# Reading a nanobody interface on dihydroneopterin aldolase, one step at a time

The target is dihydroneopterin aldolase from Bacteroidota, an enzyme of folate biosynthesis. The binder is a nanobody, a single antibody domain that contacts its target largely through three loops, CDR1 to CDR3. Residues are numbered sequentially along each chain shown.

Target sequence: MKKISLVLEGMRFFGHYGYYTEERMLLTELKMDLSLDFKIPDKELLNLEDSLNYETIYKLIQSEMKQPEALLENIAKRVLQTIKGFDSRIENCQLTIYKKVQLGGAIQNVALKFGD

Starting binder sequence: QVQLVESGGGLVQAGDSLRLSCAASGRTSSISLMAWFRQAPGKEREFVAAIGRSGRVMYYADSVRGRFTISKDNAKNTVNLRMNSLKSEDTAIYYCAAREEYRGSSVFIAKKYAYWGQGTQVTVSS

The two are predicted to dock like this:
Amino acid sequence: MKKISLVLEGMRFFGHYGYYTEERMLLTELKMDLSLDFKIPDKELLNLEDSLNYETIYKLIQSEMKQPEALLENIAKRVLQTIKGFDSRIENCQLTIYKKVQLGGAIQNVALKFGD
Amino acid sequence: QVQLVESGGGLVQAGDSLRLSCAASGRTSSISLMAWFRQAPGKEREFVAAIGRSGRVMYYADSVRGRFTISKDNAKNTVNLRMNSLKSEDTAIYYCAAREEYRGSSVFIAKKYAYWGQGTQVTVSS
Repeated sequence: MKKISLVLEGMRFFGHYGYYTEERMLLTELKMDLSLDFKIPDKELLNLEDSLNYETIYKLIQSEMKQPEALLENIAKRVLQTIKGFDSRIENCQLTIYKKVQLGGAIQNVALKFGD
Repeated sequence: QVQLVESGGGLVQAGDSLRLSCAASGRTSSISLMAWFRQAPGKEREFVAAIGRSGRVMYYADSVRGRFTISKDNAKNTVNLRMNSLKSEDTAIYYCAAREEYRGSSVFIAKKYAYWGQGTQVTVSS
């Protein structure tokens, strides 16, 4: 088996996310990057089913992101679980969630990295 | 038709970084996927990395995962390959390739790419 890494960069989602009730009353933007590995057959000729459909992966995440959520950790857990359950060839999923913050300084956002 | 011109190859030492560029010209609006392949002496041409039209969907071979980064400058129709932590095993002629459609096709299959550059040599010495 050979492995290929798939990267989806710069995904944007709008929903009711955040620890504070005031945040969840508003439509909040989260940005995400996803990296995953998937296994392919070590054979000379490959067919359609040997490749992972990134559009399906994106739609799975989009569906998960419709749910309101207070904790970014729970968002990541649900998204990673859904991706891993989609195709047994998927390994080493890493999700980075970016949220804008105001911390009294020059920090634009906090990036949290989650792995499986 | 589409023309691809690679640049940035050269001789470097193991552990160094190098940046390859591929400039695309001609009827580039039909190109949906651009890729880098490489061929070492006595070996078959192998997939390295690919990037979609938007610059937001990328594929990497396992052998370069975490070391190489493919990126795209849509304004200049240029695809770049940043190669970090180079190893002697990375020594090869690097080819830029492009294809018009890849929906339902494997991105790592060289035969599916219609357009190819002439290649640029990368040599990594110990």

Structures and binding outcomes alike are computed here, not measured, so experiments could disagree.

The modelled site centers on a target strand, K3 to E9, flanked by D37 and I40 on a neighboring strand, L46 in a loop and Y54 in a helix. Binder residues M58, Y60 and D62 pair with the strand, backbone to backbone, at V7, S5 and K3. R56 does the same at E9 and adds a salt bridge, while R65 forms another with D37. Greasy contacts fill the rest: V57 sits against L8 and Y54, Y59 against I4 and L6, and F108 against I4, I40 and L46.

Each step below mutates the incumbent, the best design so far. Try guessing the outcome from the mutations before reading on.

## Step 1: G52Q and F108L

G52Q falls in CDR2 and F108L in CDR3. The double mutant is expected to be a stronger binder, and it becomes the incumbent. G52 has no steady target contact, whereas Q52 hydrogen-bonds to target Y54. L108 keeps F108's contacts with I4 and I40 but gives up L46. Elsewhere, the backbone of binder G104 gains a hydrogen bond to S51, and V57 loses L8. A likely reason for the gain is that glutamine brings a polar side chain where glycine has none, though the two mutations are not separated.

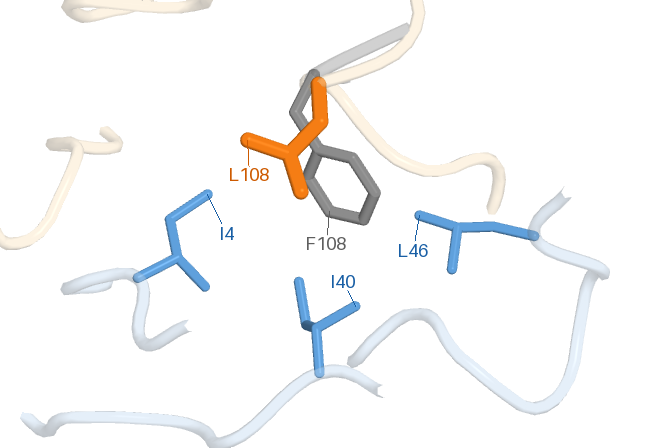
Close-up of F108L, with the old side chain gray, the new one orange and target residues I4, I40 and L46 blue. Dashes in these pictures mark polar contacts in a single prediction; the description keeps to bonds found in a majority of the models.

## Step 2: Y59P and S106V

Y59P is in CDR2, S106V in CDR3. This pair is expected to be a much weaker binder, so the incumbent stays. Y59 lies against target I4 and L6, and S106 just grazes L46. With both mutations the model no longer settles on a placement, so there are no new contacts to compare. Proline lacks the aromatic ring that covers I4 and L6, which may be part of the problem.

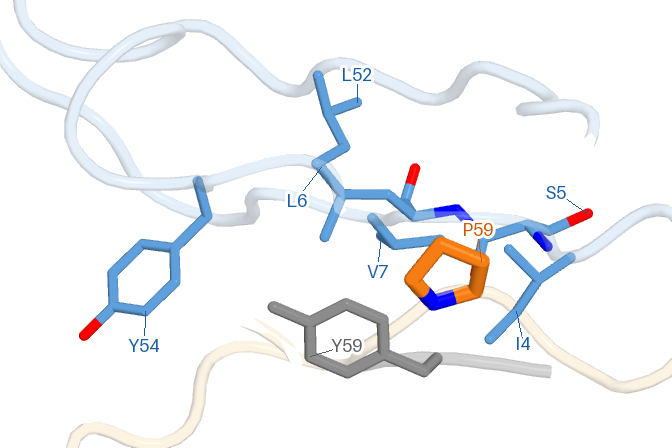
Close-up of Y59P laid onto the incumbent's pose, with target residues I4, S5, L6, V7, L52 and Y54.

## Step 3: G55H and M58A

Both mutations are in CDR2. Together they are expected to make a far weaker binder, and the incumbent is kept. M58 pairs with target V7 through its backbone and lays its side chain against V7 and E9; G55 only brushes E9. The mutant has no reliable predicted placement. Alanine keeps a backbone but loses most of methionine's greasy length, a plausible cause, although histidine at 55 could also contribute.

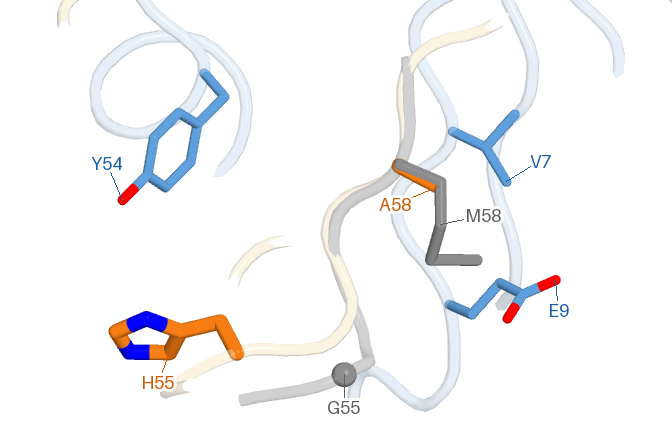
Close-up of M58A and G55H, with target residues V7, E9 and Y54.

## Step 4: R103D and L108A

Here CDR3 changes twice. The result is expected to be a much weaker binder, leaving the incumbent in place. R103 makes only slight contact with target L48, while L108 covers I4 and I40. Neither replacement can be placed with confidence. Alanine is probably too small to cover those two greasy residues, but R103D also reverses a charge, and its share is unknown.

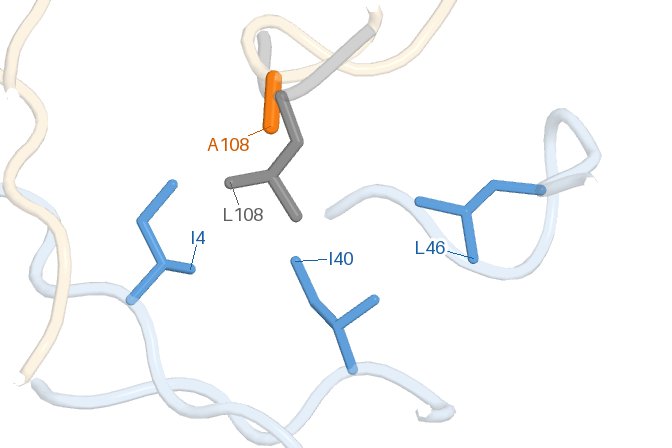
Close-up of L108A laid onto the incumbent's pose, with target residues I4, I40 and L46.

## Step 5: Y59F and L108F

Y59F removes one hydroxyl in CDR2; L108F restores the starting residue in CDR3. A much weaker binder is expected, and the incumbent holds. Before the change, Y59 touches target I4 and L6, and L108 touches I4 and I40. Afterwards the predicted complex is too uncertain to read. Both new residues are greasy, so lost hydrophobicity is an unlikely explanation, and the contacts do not show which mutation matters.

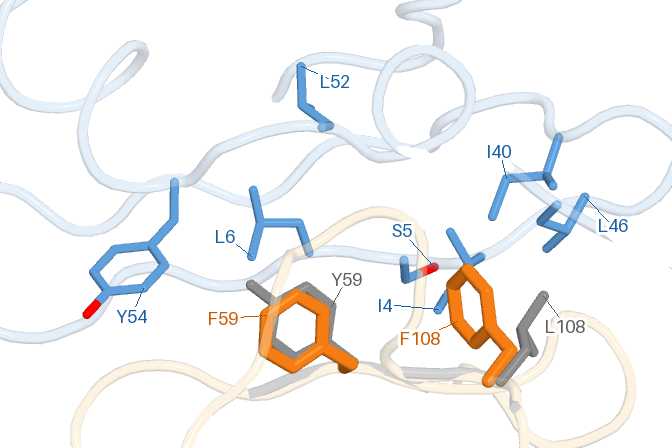
Close-up of Y59F and L108F laid onto the incumbent's pose, with target residues I4, S5, L6, I40, L46, L52 and Y54.

## Step 6: M58L and L108F

Position 108 again becomes phenylalanine, now alongside M58L in CDR2. The pair is expected to be a far weaker binder, so nothing is carried forward. In the incumbent, M58 rests on target V7 and E9 as well as pairing with V7, and L108 covers I4 and I40. No dependable pose replaces that arrangement. Leucine is as greasy as methionine but branched, so side-chain shape may matter at 58; the larger ring at 108 is an equally open suspect.

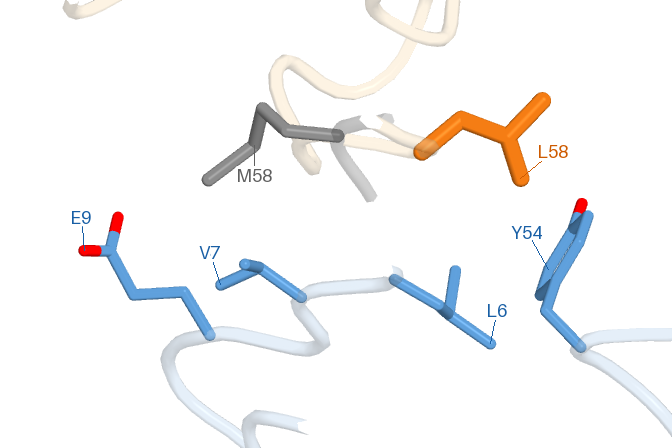
Close-up of M58L laid onto the incumbent's pose, with target residues L6, V7, E9 and Y54.

## Step 7: S32E and V107T

S32E is in CDR1 and V107T in CDR3. This combination is expected to be a stronger binder and becomes the incumbent. Neither S32 nor E32 steadily contacts the target. At 107, a slight touch on target I4 gives way to a slight touch on S51, which suits threonine's more polar side chain. The larger gains lie elsewhere: V57 regains L8, while Y59 reaches F38 and its side chain hydrogen-bonds to the backbone of L52. Why these mutations bring that about is not clear from the contacts.

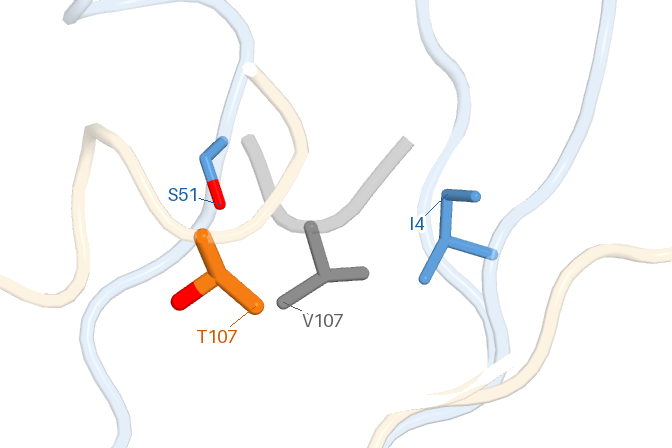
Close-up of V107T, with target residues I4 and S51.

## Step 8: V57L and I109L

Two greasy residues change to leucine, one in CDR2 and one in CDR3. The mutant is expected to be a much weaker binder, and the incumbent stays. V57 nestles against target L8 and Y54, and I109 lightly touches L46 and L48. The new complex has no trustworthy placement. Since greasiness is retained, the larger side chain at 57 may fit poorly, but I109L could share the blame.

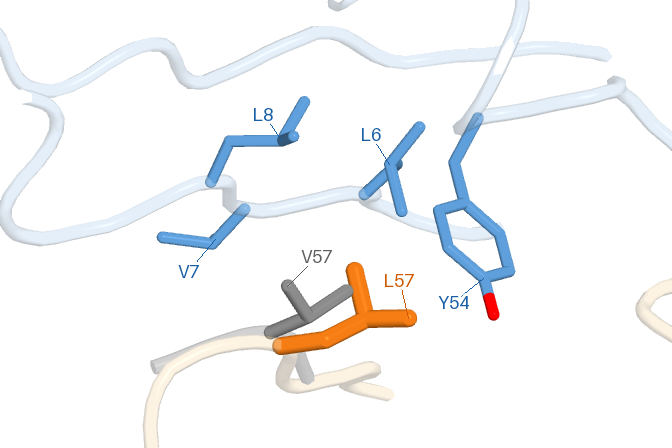
Close-up of V57L, with target residues L6, V7, L8 and Y54.

## Step 9: V57L and M58V

These neighbors in CDR2 change together. Their combination is expected to be a far weaker binder, and it is set aside. V57 touches target L8 and Y54; next to it, M58 pairs with V7 and lies over V7 and E9. The model cannot place the mutant reliably. One residue grows while the other shortens, so a mismatch in size is a reasonable inference, with no way to apportion it.

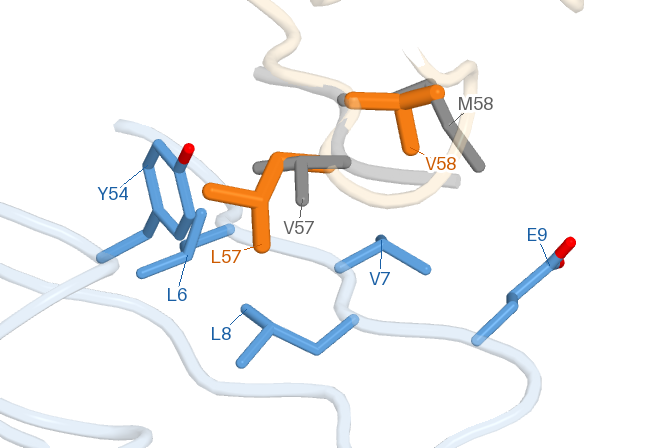
Close-up of M58V and V57L laid onto the incumbent's pose, with target residues L6, V7, L8, E9 and Y54.

## Step 10: M58Y and S106N

M58Y puts an aromatic ring in CDR2, and S106N a larger polar side chain in CDR3. A much weaker binder is expected; the incumbent is unchanged. M58 has its usual pairing with target V7 and its contacts with V7 and E9, while S106 merely skims L48. No firm pose emerges for the mutant. Tyrosine is bulkier and more rigid than methionine, which may not suit this spot, though S106N is not ruled out.

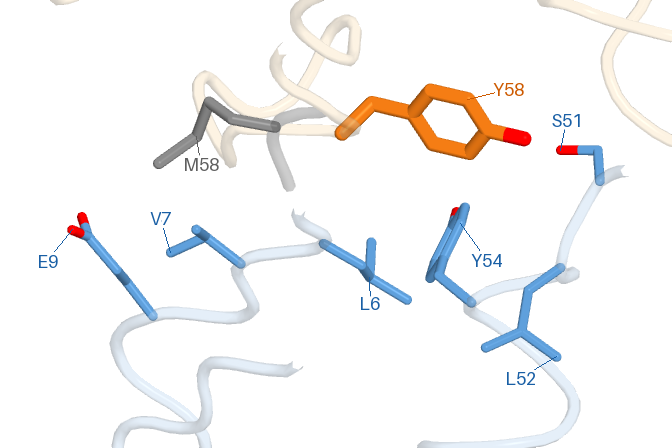
Close-up of M58Y laid onto the incumbent's pose, with target residues L6, V7, E9, S51, L52 and Y54.

## Step 11: L33A and K111A

L33A trims CDR1, and K111A removes a positive charge from CDR3. Together they are expected to yield a stronger binder, which becomes the incumbent. Neither position steadily contacts the target before or after. The listed gain is at L108, which now also meets target F38. Any benefit must therefore be indirect, and the contacts do not reveal its route.

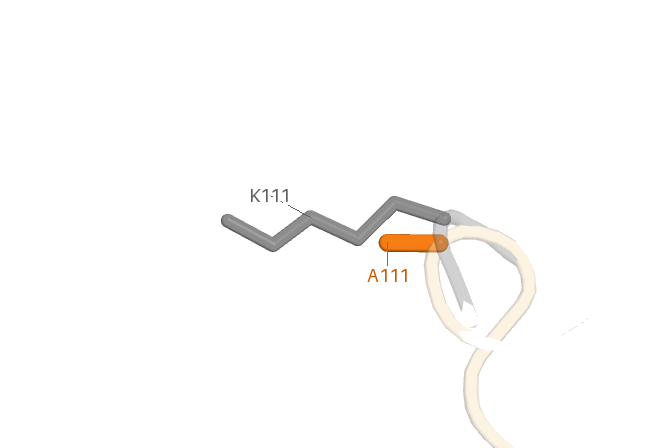
Close-up of K111A, where no target residue is near enough to be drawn.

## Step 12: Y59L and S106G

Y59L is in CDR2, S106G in CDR3. The pair is expected to bind about as well as the incumbent, which is retained. Y59 covers target I4, L6 and F38 and hydrogen-bonds to the backbone of L52 and Y54. L59 keeps the greasy contacts and adds Y54, but cannot make those hydrogen bonds. G106 still only grazes L48. Backbone hydrogen bonds appear from G104 to E55 and from S105 to S51, and T107 bonds to Y54; meanwhile Q52 loses Y54 and L108 loses L46. These gains and losses may roughly cancel.

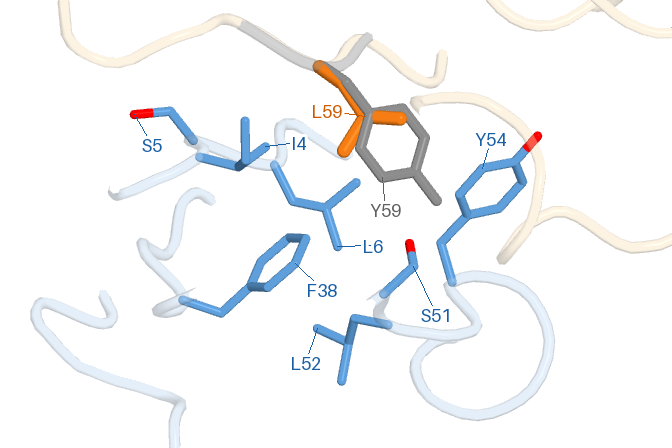
Close-up of Y59L, with target residues I4, S5, L6, F38, S51, L52 and Y54.

## Step 13: Y59P and S106F

Proline returns at 59, this time with phenylalanine at 106. This is expected to be a far weaker binder, and the incumbent remains. At stake are Y59's contacts with target I4, L6 and F38 and its hydrogen bonds to the backbone of L52 and Y54. The mutant's position is unresolved. Proline can supply neither the ring nor the hydroxyl, a likely handicap, while the bulky F106 adds a second possible cause.

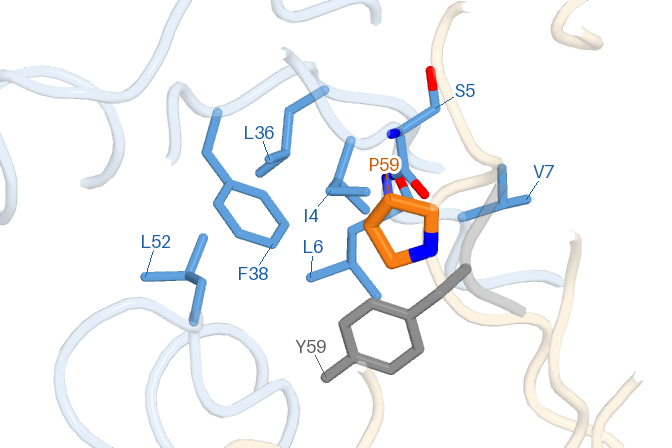
Close-up of Y59P laid onto the incumbent's pose, with target residues I4, S5, L6, V7, L36, F38 and L52.

## Step 14: V57M and Y59M

Two CDR2 positions become methionine. The double mutant is expected to be a much weaker binder, so the incumbent stays. This time the new contacts can be read. M57 still touches target L8 and Y54, and M59 still covers I4, L6 and F38 but loses the hydrogen bonds to L52 and Y54. R65 also drops its bond to S5, while S105 gains contacts with S51 and N53. The lost polar bonds may contribute, yet the contacts alone do not account for so large a drop.

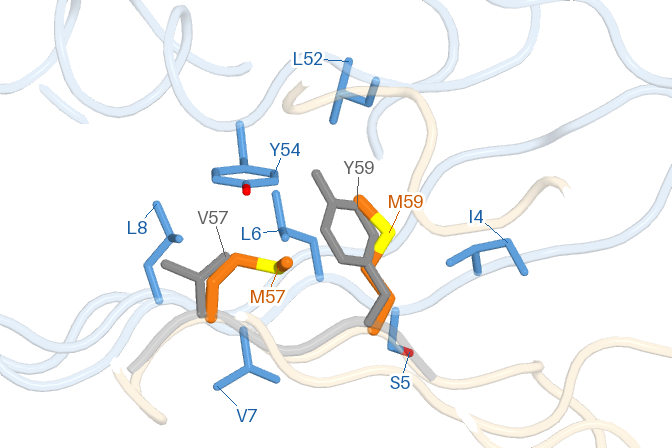
Close-up of Y59M and V57M, with target residues I4, S5, L6, V7, L8, L52 and Y54.

## Step 15: Y59S and S106L

Y59S shrinks a CDR2 side chain as S106L enlarges one in CDR3. A much weaker binder is expected, and the incumbent is kept. S59 retains only target L6, losing I4, F38 and both hydrogen bonds. L106 does gain Y54, and G104 pairs with Y54 through its backbone, but Q52 loses Y54, R65 loses S5 and L108 loses F38. Serine is probably too small and polar to cover the greasy patch.

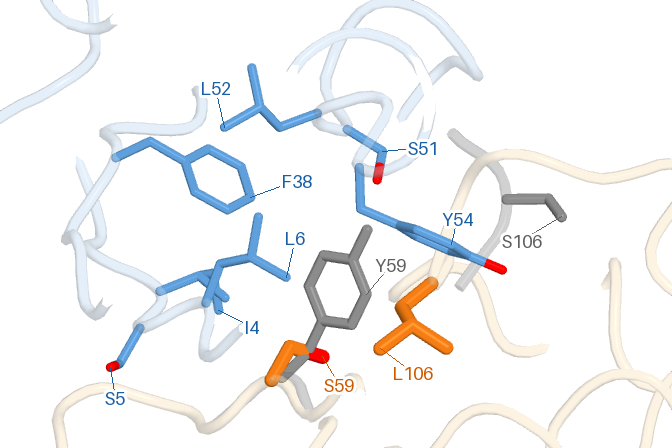
Close-up of Y59S and S106L, with target residues I4, S5, L6, F38, S51, L52 and Y54.

## Step 16: V57S and L108F

V57S makes a CDR2 contact polar, and L108F brings back the larger ring in CDR3. The outcome is expected to be a far weaker binder; the incumbent stands. V57 sits on target L8 and Y54, and L108 on I4, F38, L46 and S51. The mutant has no settled pose. Serine offers less greasy surface to L8, a plausible weakness, but L108F is changed too.

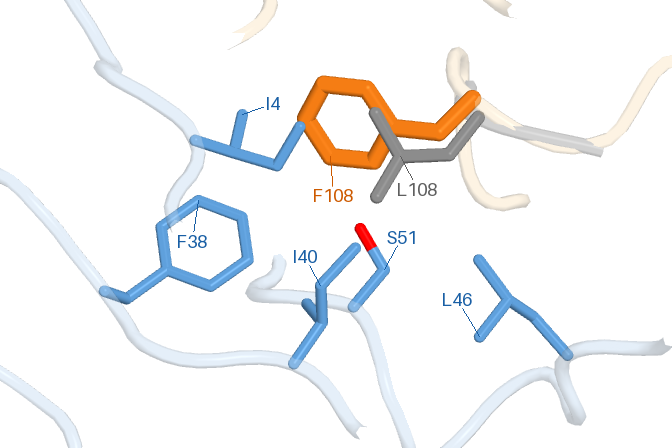
Close-up of L108F laid onto the incumbent's pose, with target residues I4, F38, I40, L46 and S51.

## Step 17: V57M and L108W

Both side chains grow: V57M in CDR2, L108W in CDR3. Together they are expected to make a much weaker binder, and the incumbent goes on. The same contacts are at risk, V57 with target L8 and Y54, and L108 with I4, F38, L46 and S51. Again the model finds no convincing placement. Tryptophan is much larger than leucine and may not fit among those residues, though V57M may also contribute.

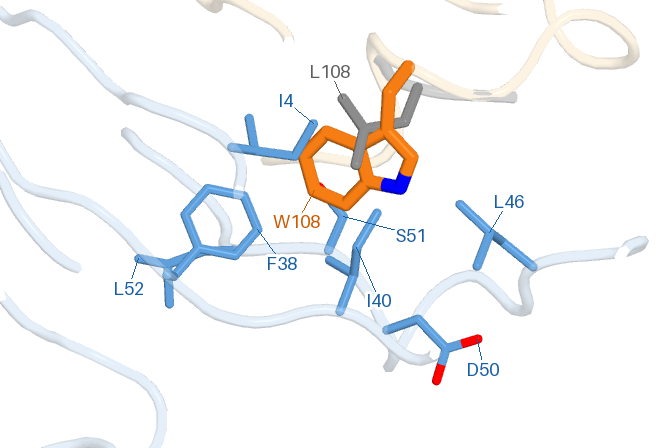
Close-up of L108W laid onto the incumbent's pose, with target residues I4, F38, I40, L46, D50, S51 and L52.

## Step 18: E101D and S106A

Both mutations are in CDR3, and both are small. The pair is expected to be a stronger binder and becomes the incumbent. Residue 101 has no steady target contact in either form, and A106 grazes target L48 just as S106 did. Elsewhere, Y59 now also touches Y54, I109 reaches N47, and R65 no longer sits close to the like-charged K3. Easing that repulsion may help, but how these mutations cause it is unclear.

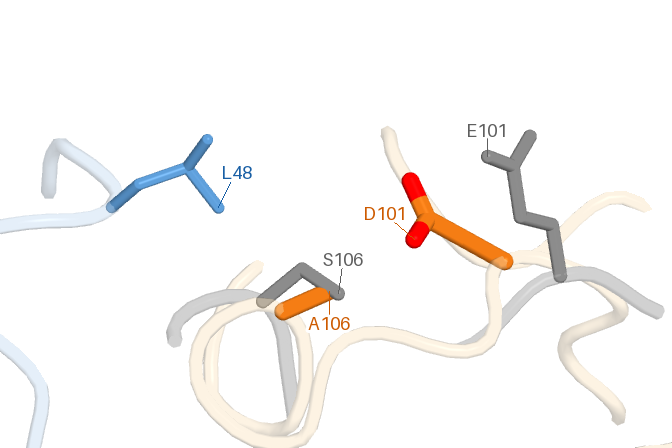
Close-up of S106A and E101D, with target residue L48.

## The best design

The incumbent after step 18 is the best overall, expected to be a much stronger binder than the start. It carries G52Q, F108L, S32E, V107T, L33A, K111A, E101D and S106A.

Final binder sequence: QVQLVESGGGLVQAGDSLRLSCAASGRTSSIEAMAWFRQAPGKEREFVAAIQRSGRVMYYADSVRGRFTISKDNAKNTVNLRMNSLKSEDTAIYYCAAREDYRGSATLIAAKYAYWGQGTQVTVSS

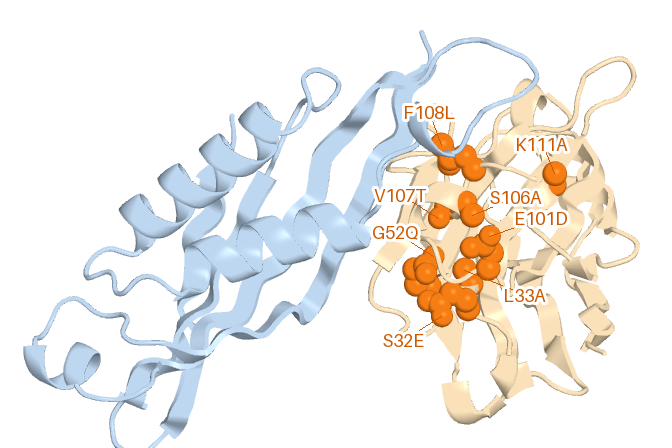
The whole final complex, with the target pale blue, the binder pale orange and the side chains that differ from the start shown as orange spheres.

## What this target wants from a binder

The predictions favor a binder that pairs with the target's K3 to E9 strand and covers the greasy residues around it. Every mutation was tested alongside another, so these lessons concern positions more securely than single substitutions.

At 58, keep methionine: alanine, leucine, valine and tyrosine all appear in much weaker predicted binders. At 57, keep valine, a compact greasy residue against L8 and Y54; leucine, methionine and serine fare badly in every pairing. At 59, a large greasy side chain over I4, L6 and F38 looks useful. Tyrosine adds hydrogen bonds, but leucine roughly holds level without them, so they do not seem essential. Proline and serine are best avoided, and phenylalanine and methionine remain doubtful.

At 108, leucine is the favored size, with alanine perhaps too small and phenylalanine or tryptophan perhaps too large. At 106, beside L48, small residues are the safer choice: alanine features in a gain and glycine in a tie, while valine, asparagine, phenylalanine and leucine appear only in losing pairs. At 52, glutamine offers a polar contact to Y54.

R56 and R65 were never mutated, but their modelled bonds with E9, G10, S5 and D37 argue for keeping both. Binder E44 sits near the target's own E44, a like-charge contact that remains untested. Finally, the gains that include positions 32, 33, 101 and 111 show that residues without steady target contact can still be worth changing, even when the contacts cannot say why.